# Designing a nanobody against holo-[acyl-carrier-protein] synthase

The target is holo-[acyl-carrier-protein] synthase from Campylobacterota.

Target sequence: MIGIDIIKISRMGALLERFGSKAMGRFLSKDEIELVKNHKTASGFWAAKEACSKALGVGIGAECGFHDITIFKSSNGAPNIRLSQKIVKEFNVKSISLSITHDGEYAIAVVTIESTAANKI

Starting nanobody, numbered sequentially like the target: QLQLVESGGGLVQAGGSMRLSCAASGSGSSTFAGWHRQAPGKQRELVAAIFGPIPFADDSVKGRFTISRDNTKNTVYLQMNSLKVEDTAVYYCARDTYSGIVDREYWGQGTQVTVSS

This is the structural model for those sequences.
Amino acid sequence: MIGIDIIKISRMGALLERFGSKAMGRFLSKDEIELVKNHKTASGFWAAKEACSKALGVGIGAECGFHDITIFKSSNGAPNIRLSQKIVKEFNVKSISLSITHDGEYAIAVVTIESTAANKI
Amino acid sequence: QLQLVESGGGLVQAGGSMRLSCAASGSGSSTFAGWHRQAPGKQRELVAAIFGPIPFADDSVKGRFTISRDNTKNTVYLQMNSLKVEDTAVYYCARDTYSGIVDREYWGQGTQVTVSS
Repeated sequence: MIGIDIIKISRMGALLERFGSKAMGRFLSKDEIELVKNHKTASGFWAAKEACSKALGVGIGAECGFHDITIFKSSNGAPNIRLSQKIVKEFNVKSISLSITHDGEYAIAVVTIESTAANKI
Repeated sequence: QLQLVESGGGLVQAGGSMRLSCAASGSGSSTFAGWHRQAPGKQRELVAAIFGPIPFADDSVKGRFTISRDNTKNTVYLQMNSLKVEDTAVYYCARDTYSGIVDREYWGQGTQVTVSS
């Protein structure tokens, strides 16, 4: 399963400048906010969570919320992604991978999810 | 292509309420929708936005203005309560659309809101 999302960095920037740092808490945890260096990073994290929900086939909502999806840095500094236990069990998630890029005015994220329709281990 | 039709503006007494609507026609979805206002001699300012499922309001209108979205009608609303004379402005609806990789920002023509004392 694959999901992709694109967001205009200036739109996220306008949101955060107008509504303040509390706006980030609406879609990011405290630990995730500490990783945000600028509006580009915030845009990338948003796009990653939207792409993830699309890969699950549900979008952000009752079945999969922003706080069910966590962005973190791996040991090599690359952004990585994990899901809450609820989502892993509900969707039989075997693996998840993330890529984020920024180009000009946009942040783009791609998420791939391997899942099984078969029995749990 | 996206066309935006704003409605609901007009004259209202201070302390009153008004609901603005922004209906979109055409194809496309967007994560962002926002209401901007421009008072005479002032710069256009963002007063409320909805980003995905999350509404935001500027501190100057917080508790008084509420943005909402009805995806089945492709319409964004601004509920304005406890209106003040300083809320007098032309209100513009803005929405983004992502058609492939092409980003387009769409604006309504504006609706006048006049708050009398």

All structures, and all gains, losses and neutral effects, are computed rather than measured.

## Variant 1

What do I54V in CDR2 and D103I in CDR3 do to the starting nanobody?

Prediction: Computed binding goes up. V54 keeps isoleucine's contacts with target R26, W46 and F66. D103 pairs with target K8 but sits near the negative target E105; I103 instead rests against target I7 and Y106, with a backbone hydrogen bond to Y106. Added packing and less repulsion may outweigh the lost salt bridge, though neither edit is tested alone. Both carry forward.

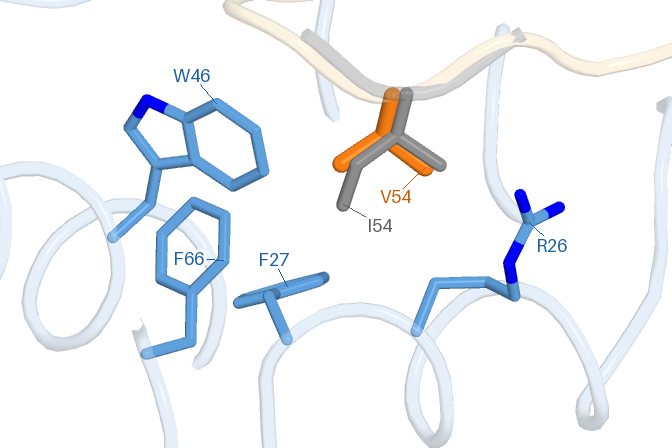
I54V beside target R26, W46 and F66, with the old side chain gray, the new one orange and target residues blue. Here and below, any dashes link polar atoms that lie close in one sampled model; only those that persist from model to model count as bonds in the text.

## Variant 2

How do the CDR3 edits D96R and Y98V compare with the best design so far?

Prediction: They bring a large predicted loss and are dropped. Before the edits, D96 forms a salt bridge with target R11 and Y98 lies against target I6; afterward, the nanobody cannot be placed reliably. Two facing arginines could repel, but losing the aromatic ring may also matter.

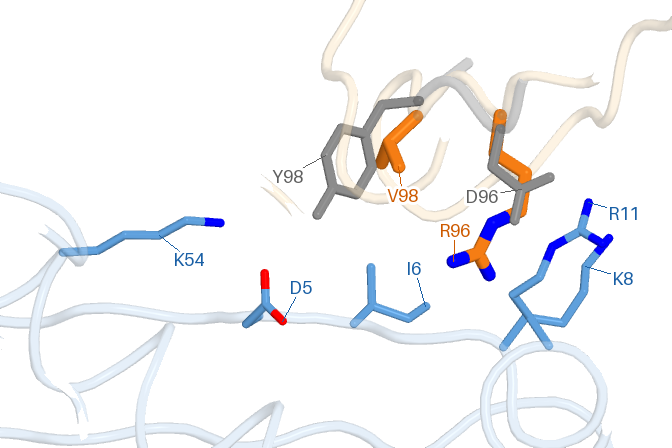
D96R and Y98V laid onto the earlier pose, near target I6, K8 and R11.

## Variant 3

What happens with F51L alone, in CDR2?

Prediction: The edit is predicted to improve binding and is kept. F51 touches target I7, R11, M12, L15 and W46, while leucine retains only I7, L15 and W46. Elsewhere, binder F32 gains contact with target L15, and binder P53 loses target W46. A smaller, more flexible hydrophobic side chain may fit this mostly nonpolar patch more comfortably.

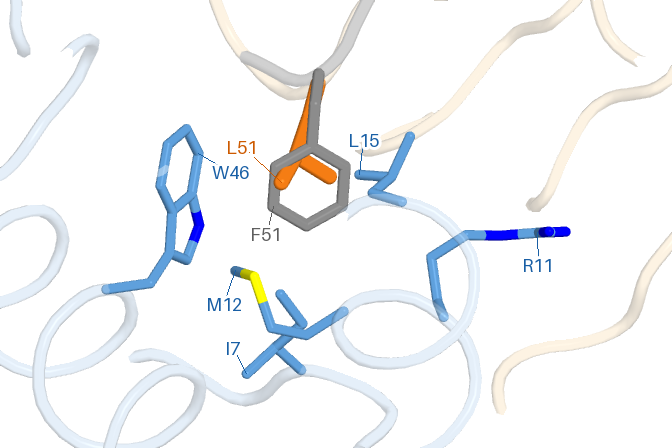
F51L among target I7, R11, M12, L15 and W46.

## Variant 4

What follows from F32Y in CDR1 with D96E and V102R in CDR3?

Prediction: Predicted binding is stronger, and all three edits carry forward. Y32 still lies against target R11 and L15 and adds a hydrogen bond to R11, while E96 preserves the salt bridge to that arginine. V102 only grazes target Y106, whereas R102 pairs with target E105. Binder L51 loses target I7. The new polar contacts plausibly help, but their contributions cannot be separated.

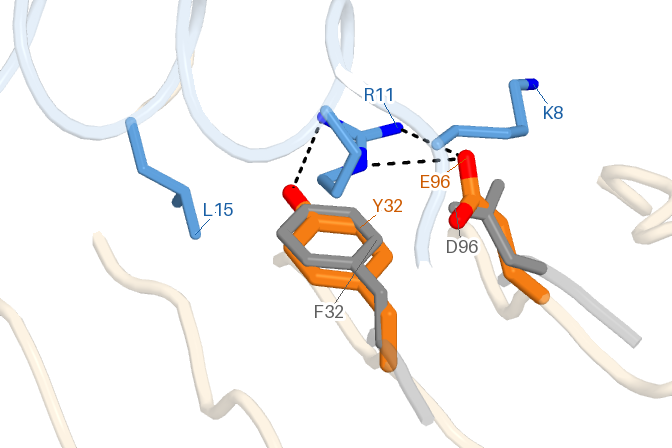
F32Y and D96E near target K8, R11 and L15.

## Variant 5

How does the design respond to F56L and A57Y in CDR2?

Prediction: The pair is predicted to be neutral and is not adopted here. Leucine covers target L15, F19 and A23 as phenylalanine does, suggesting that the ring is dispensable. Position 57 only brushes target F19 with either side chain, and binder E96 adds packing against target R11.

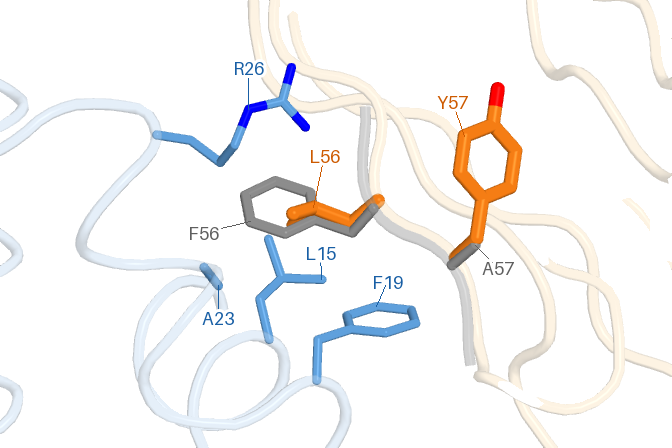
F56L and A57Y beside target L15, F19 and A23.

## Variant 6

What is the effect of T31N in CDR1 and P53V in CDR2?

Prediction: Computed binding is about the same, so the best design so far stands. Neither side chain at position 31 has a lasting target contact. P53 touches target I60 and F66, and valine keeps only I60, apparently at little cost.

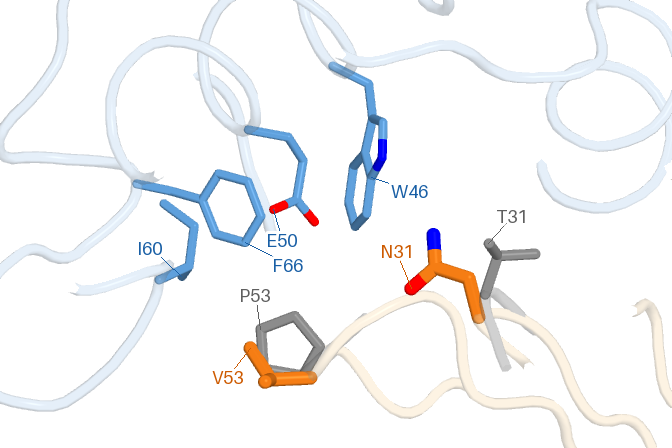
P53V and T31N with target W46, E50, I60 and F66.

## Variant 7

What if P53V, F56L, A57Y and D58Y are combined in CDR2?

Prediction: The result is a predicted gain, and all four are kept. V53 holds target I60 but loses F66, L56 holds target L15 and F19 but loses A23, and position 57 still only skims target F19. Y58 stays against target R18 without aspartate's salt bridge. Binder L51 regains target I7, and binder E96 adds packing against target R11.

Only D58Y is untried before this point, but the combination is also new. The loop may settle better as a whole; the contacts identify no single cause.

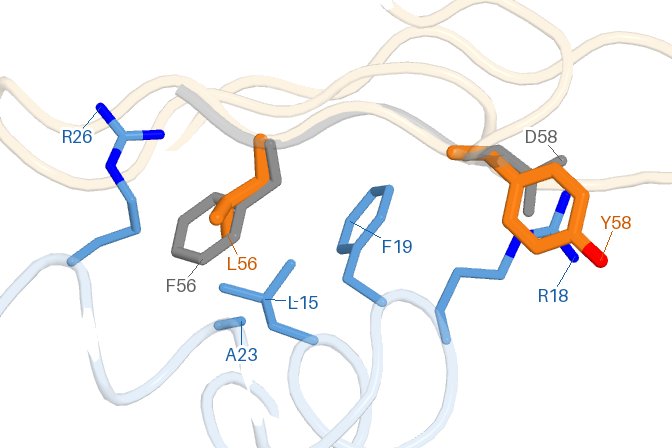
F56L and D58Y near target L15, R18, F19 and A23.

## Variant 8

What does E96D do on its own in CDR3?

Prediction: Predicted binding is essentially unchanged, and E96 stays. The shorter aspartate gives up packing against target R11 but keeps the salt bridge, suggesting that charge matters more here than length.

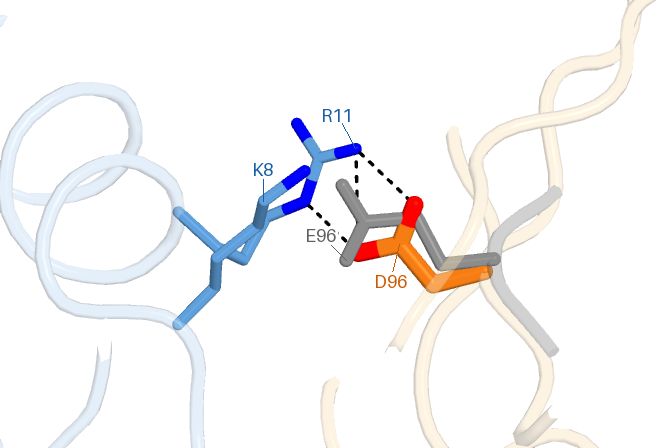
E96D beside target K8 and R11.

## Variant 9

How do A49K in CDR2 and R102K in CDR3 fare?

Prediction: Computed binding goes down sharply, and neither edit is kept. A49 sits against target F19, while R102 now only grazes target E105 and Y106. The variant has no dependable pose. A long, charged lysine may fit poorly where alanine meets an aromatic ring, although that edit is not isolated.

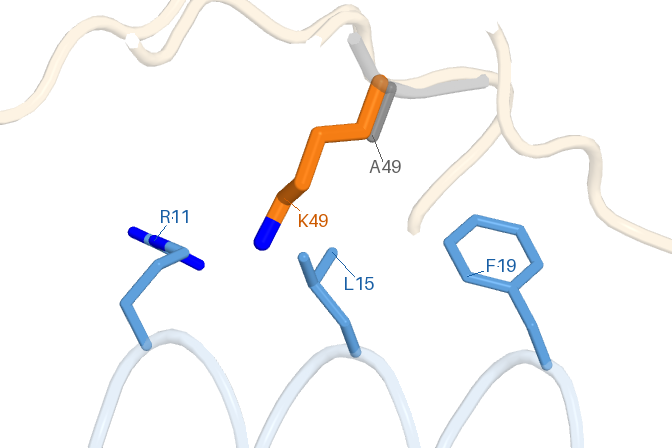
A49K laid onto the earlier pose, near target R11, L15 and F19.

## Variant 10

What comes of L51V in CDR2 with E96Q in CDR3?

Prediction: The pair is predicted to impair binding severely and is discarded. L51 contacts target I7, L15 and W46, and E96 pairs with target R11; where their replacements sit is uncertain. Valine may be too short for the hydrophobic patch, and glutamine lacks the charge for a salt bridge. Either could account for the loss.

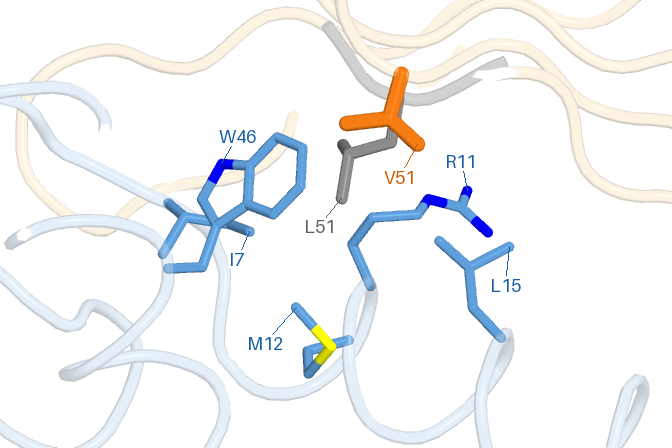
L51V laid onto the earlier pose, among target I7, L15 and W46.

## Variant 11

What happens with Y58F in CDR2 and R102F in CDR3?

Prediction: Computed binding holds level, and the edits are set aside. F58 lies against target R18 as tyrosine does, so the hydroxyl seems unnecessary. F102 replaces arginine's glancing contacts with packing against target Y106, and binder Y98 gains a hydrogen bond to target D5. These extra contacts bring no overall predicted benefit.

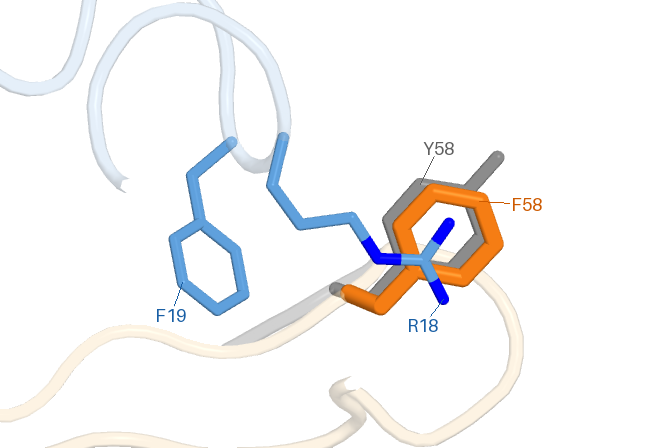
Y58F beside target R18 and F19.

## Variant 12

How do V54Q in CDR2 and Y98M in CDR3 affect the design?

Prediction: Predicted binding is much weaker, so both are dropped. Q54 retains target R26 and W46 but loses F66, and neighboring binder P55 loses its backbone hydrogen bond to target R26. M98 keeps tyrosine's contact with target I6. The pattern suggests that polar glutamine unsettles CDR2, without excluding a cost from methionine.

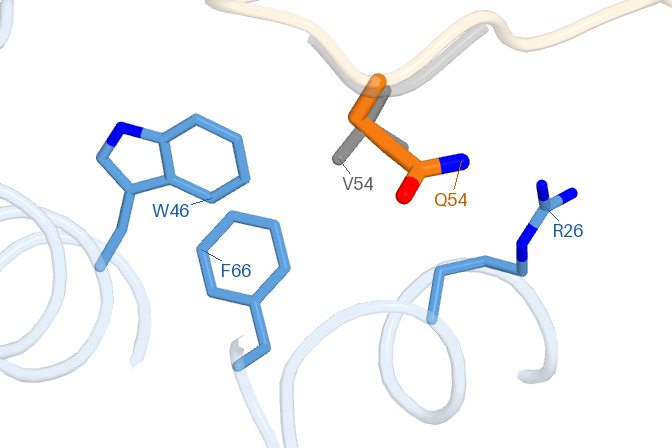
V54Q beside target R26, W46 and F66.

## Variant 13

What do Y32D, P55D, Y58W and E96D do across the three CDRs?

Prediction: The set is predicted to be strongly deleterious and is not kept. No reliable pose remains to compare with the old contacts: Y32 with target R11 and L15, P55 with target R26, Y58 with target R18, and E96 with target R11. Since E96D alone is neutral, suspicion falls on losing the ring at 32, losing proline's rigidity at 55 or adding bulk at 58.

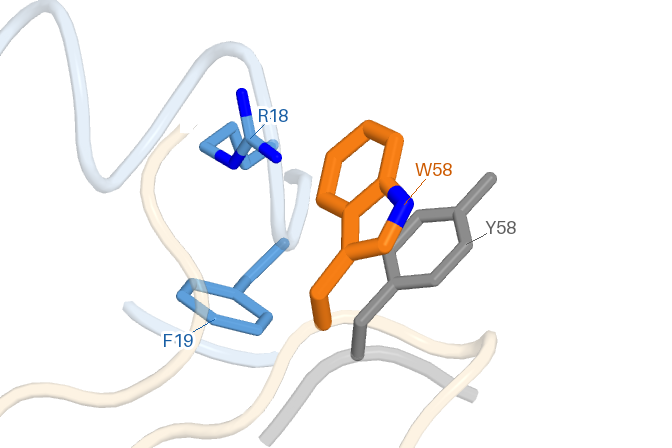
Y58W beside target R18 and F19.

## Variant 14

What results from G28I, Y58D and Y98L, one in each CDR?

Prediction: There is no clear predicted change, and the best design so far stands. Position 28 makes no stable target contact either way. D58 stays against target R18 and restores the salt bridge, while L98 loses tyrosine's contact with target I6. These effects may be small or may cancel.

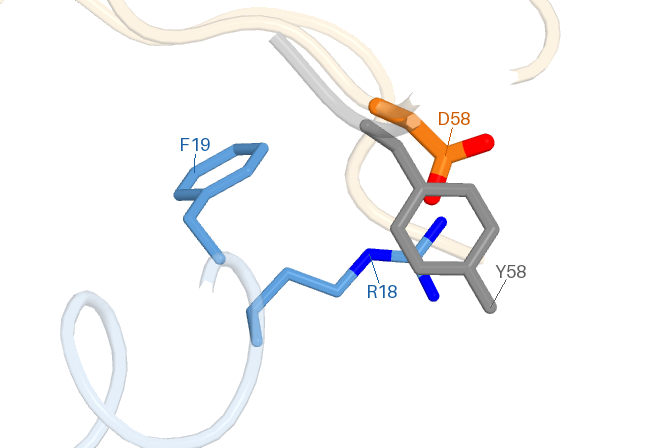
Y58D beside target R18 and F19.

## Variant 15

How does the nanobody respond to Y32L, V53T and I103R?

Prediction: Computed binding falls steeply, and the edits are rejected. The new pose is uncertain. Leucine cannot supply Y32's hydrogen bond to target R11, and threonine adds polarity where V53 meets target I60. Arginine puts a charge where I103 nestles against target I6, I7 and Y106. Any of these could contribute.

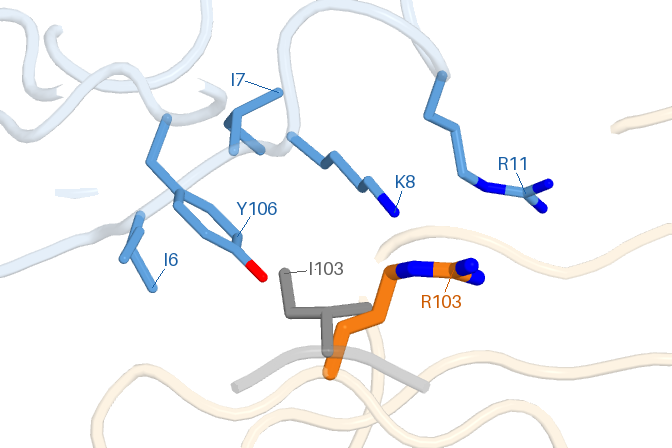
I103R among target I6, I7, K8, R11 and Y106.

## Variant 16

What does V54D alone do in CDR2?

Prediction: It causes a large predicted loss, so V54 stays. Valine sits against target R26, W46 and F66, whereas the aspartate variant has no trustworthy placement. Although R26 offers a positive charge, burying a carboxylate beside two aromatic rings probably costs more than pairing could repay.

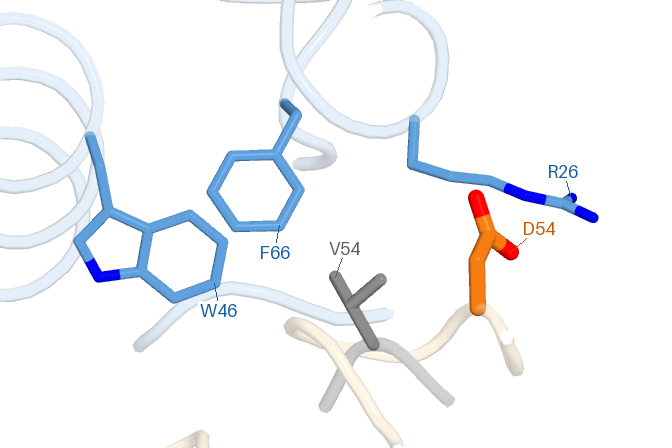
V54D beside target R26, W46 and F66.

## Variant 17

What is the combined effect of Y32M, V54A and I101E?

Prediction: Predicted binding is far weaker, and none carries forward. Without a credible pose, only the old contacts offer clues. Methionine lacks the ring and hydroxyl that Y32 presents to target R11 and L15, and alanine offers less surface than valine to target R26, W46 and F66. Glutamate adds charge where I101 brushes target I6 and Y106. Their separate effects are unknown.

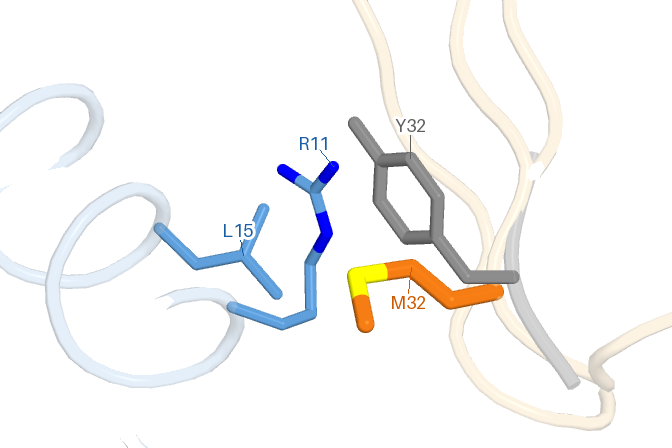
Y32M laid onto the earlier pose, near target R11 and L15.

## Variant 18

What happens when V54L and Y58D in CDR2 join E96D and I101F in CDR3?

Prediction: The combination is predicted to be neutral and is not adopted. L54 keeps target R26 and W46 but loses F66. D58 adds a salt bridge to target R18, D96 keeps only its salt bridge to target R11, and F101 loses isoleucine's faint contacts. Since both L54 and Q54 lose target F66, that contact alone seems insufficient to explain variant 12.

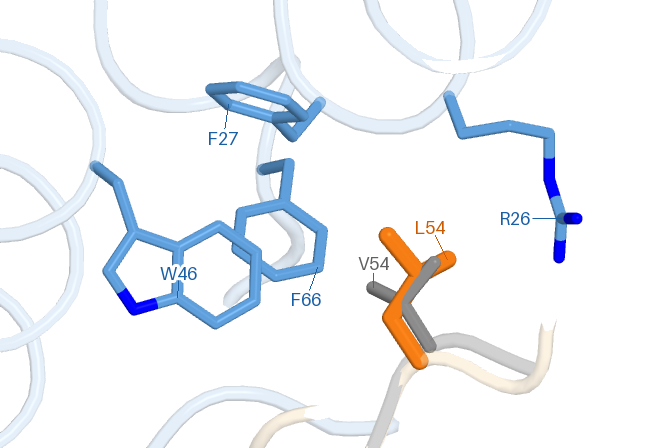
V54L beside target R26, F27, W46 and F66.

## Variant 19

What does L51G alone do in CDR2?

Prediction: The edit is predicted to impair binding greatly, and L51 stays. Glycine removes the side chain that meets target I7, L15 and W46, and the complex can no longer be modelled with confidence. An unfilled hydrophobic patch and a looser backbone are both plausible causes.

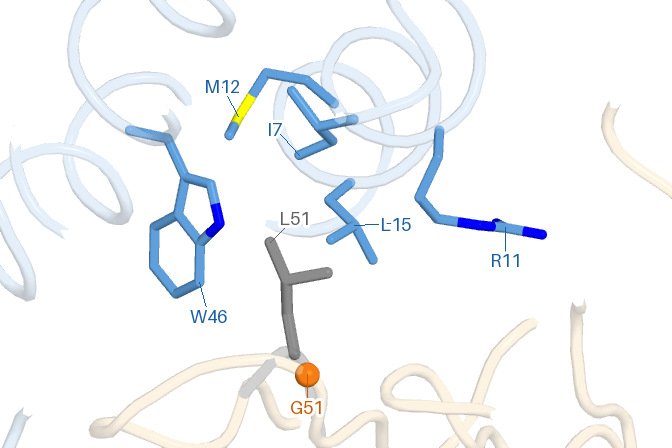
L51G laid onto the earlier pose, among target I7, L15 and W46.

## The final design

Variant 7 is the best overall, with a confidently modelled interface and much stronger predicted binding than the start. It carries F32Y, F51L, P53V, I54V, F56L, A57Y, D58Y, D96E, V102R and D103I.

Final sequence: QLQLVESGGGLVQAGGSMRLSCAASGSGSSTYAGWHRQAPGKQRELVAAILGVVPLYYDSVKGRFTISRDNTKNTVYLQMNSLKVEDTAVYYCARETYSGIRIREYWGQGTQVTVSS

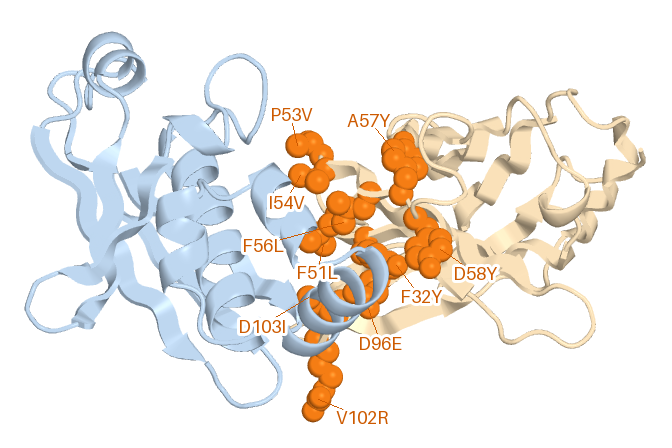
The final complex, with the target pale blue, the binder pale orange and side chains that differ from the start as orange spheres.

## What this target wants from a binder

The predictions favor medium-sized hydrophobic side chains in CDR2: leucine at 51 against target I7, L15 and W46, and valine or a similar aliphatic residue at 54 against target R26, W46 and F66. Binder A49, V53 and L56 extend this nonpolar surface, and I103 covers target I6, I7 and Y106.

Around that core, they favor partners for the target's positive charges. Target R11 meets binder Y32, binder E105 and either acidic residue at 96. Binder E45 and L46 engage target R18, and binder D59 pairs with target K22, though these framework positions are untested. The backbone of binder P55 hydrogen-bonds to target R26. Position 58 appears to accept tyrosine, phenylalanine or aspartate.

The clearest things to avoid are glycine at 51 and aspartate at 54, each tested alone. Combined edits also argue, less firmly, against removing the negative charge at 96, losing the aromatic ring at 32, or placing a positive charge at 49 or 103.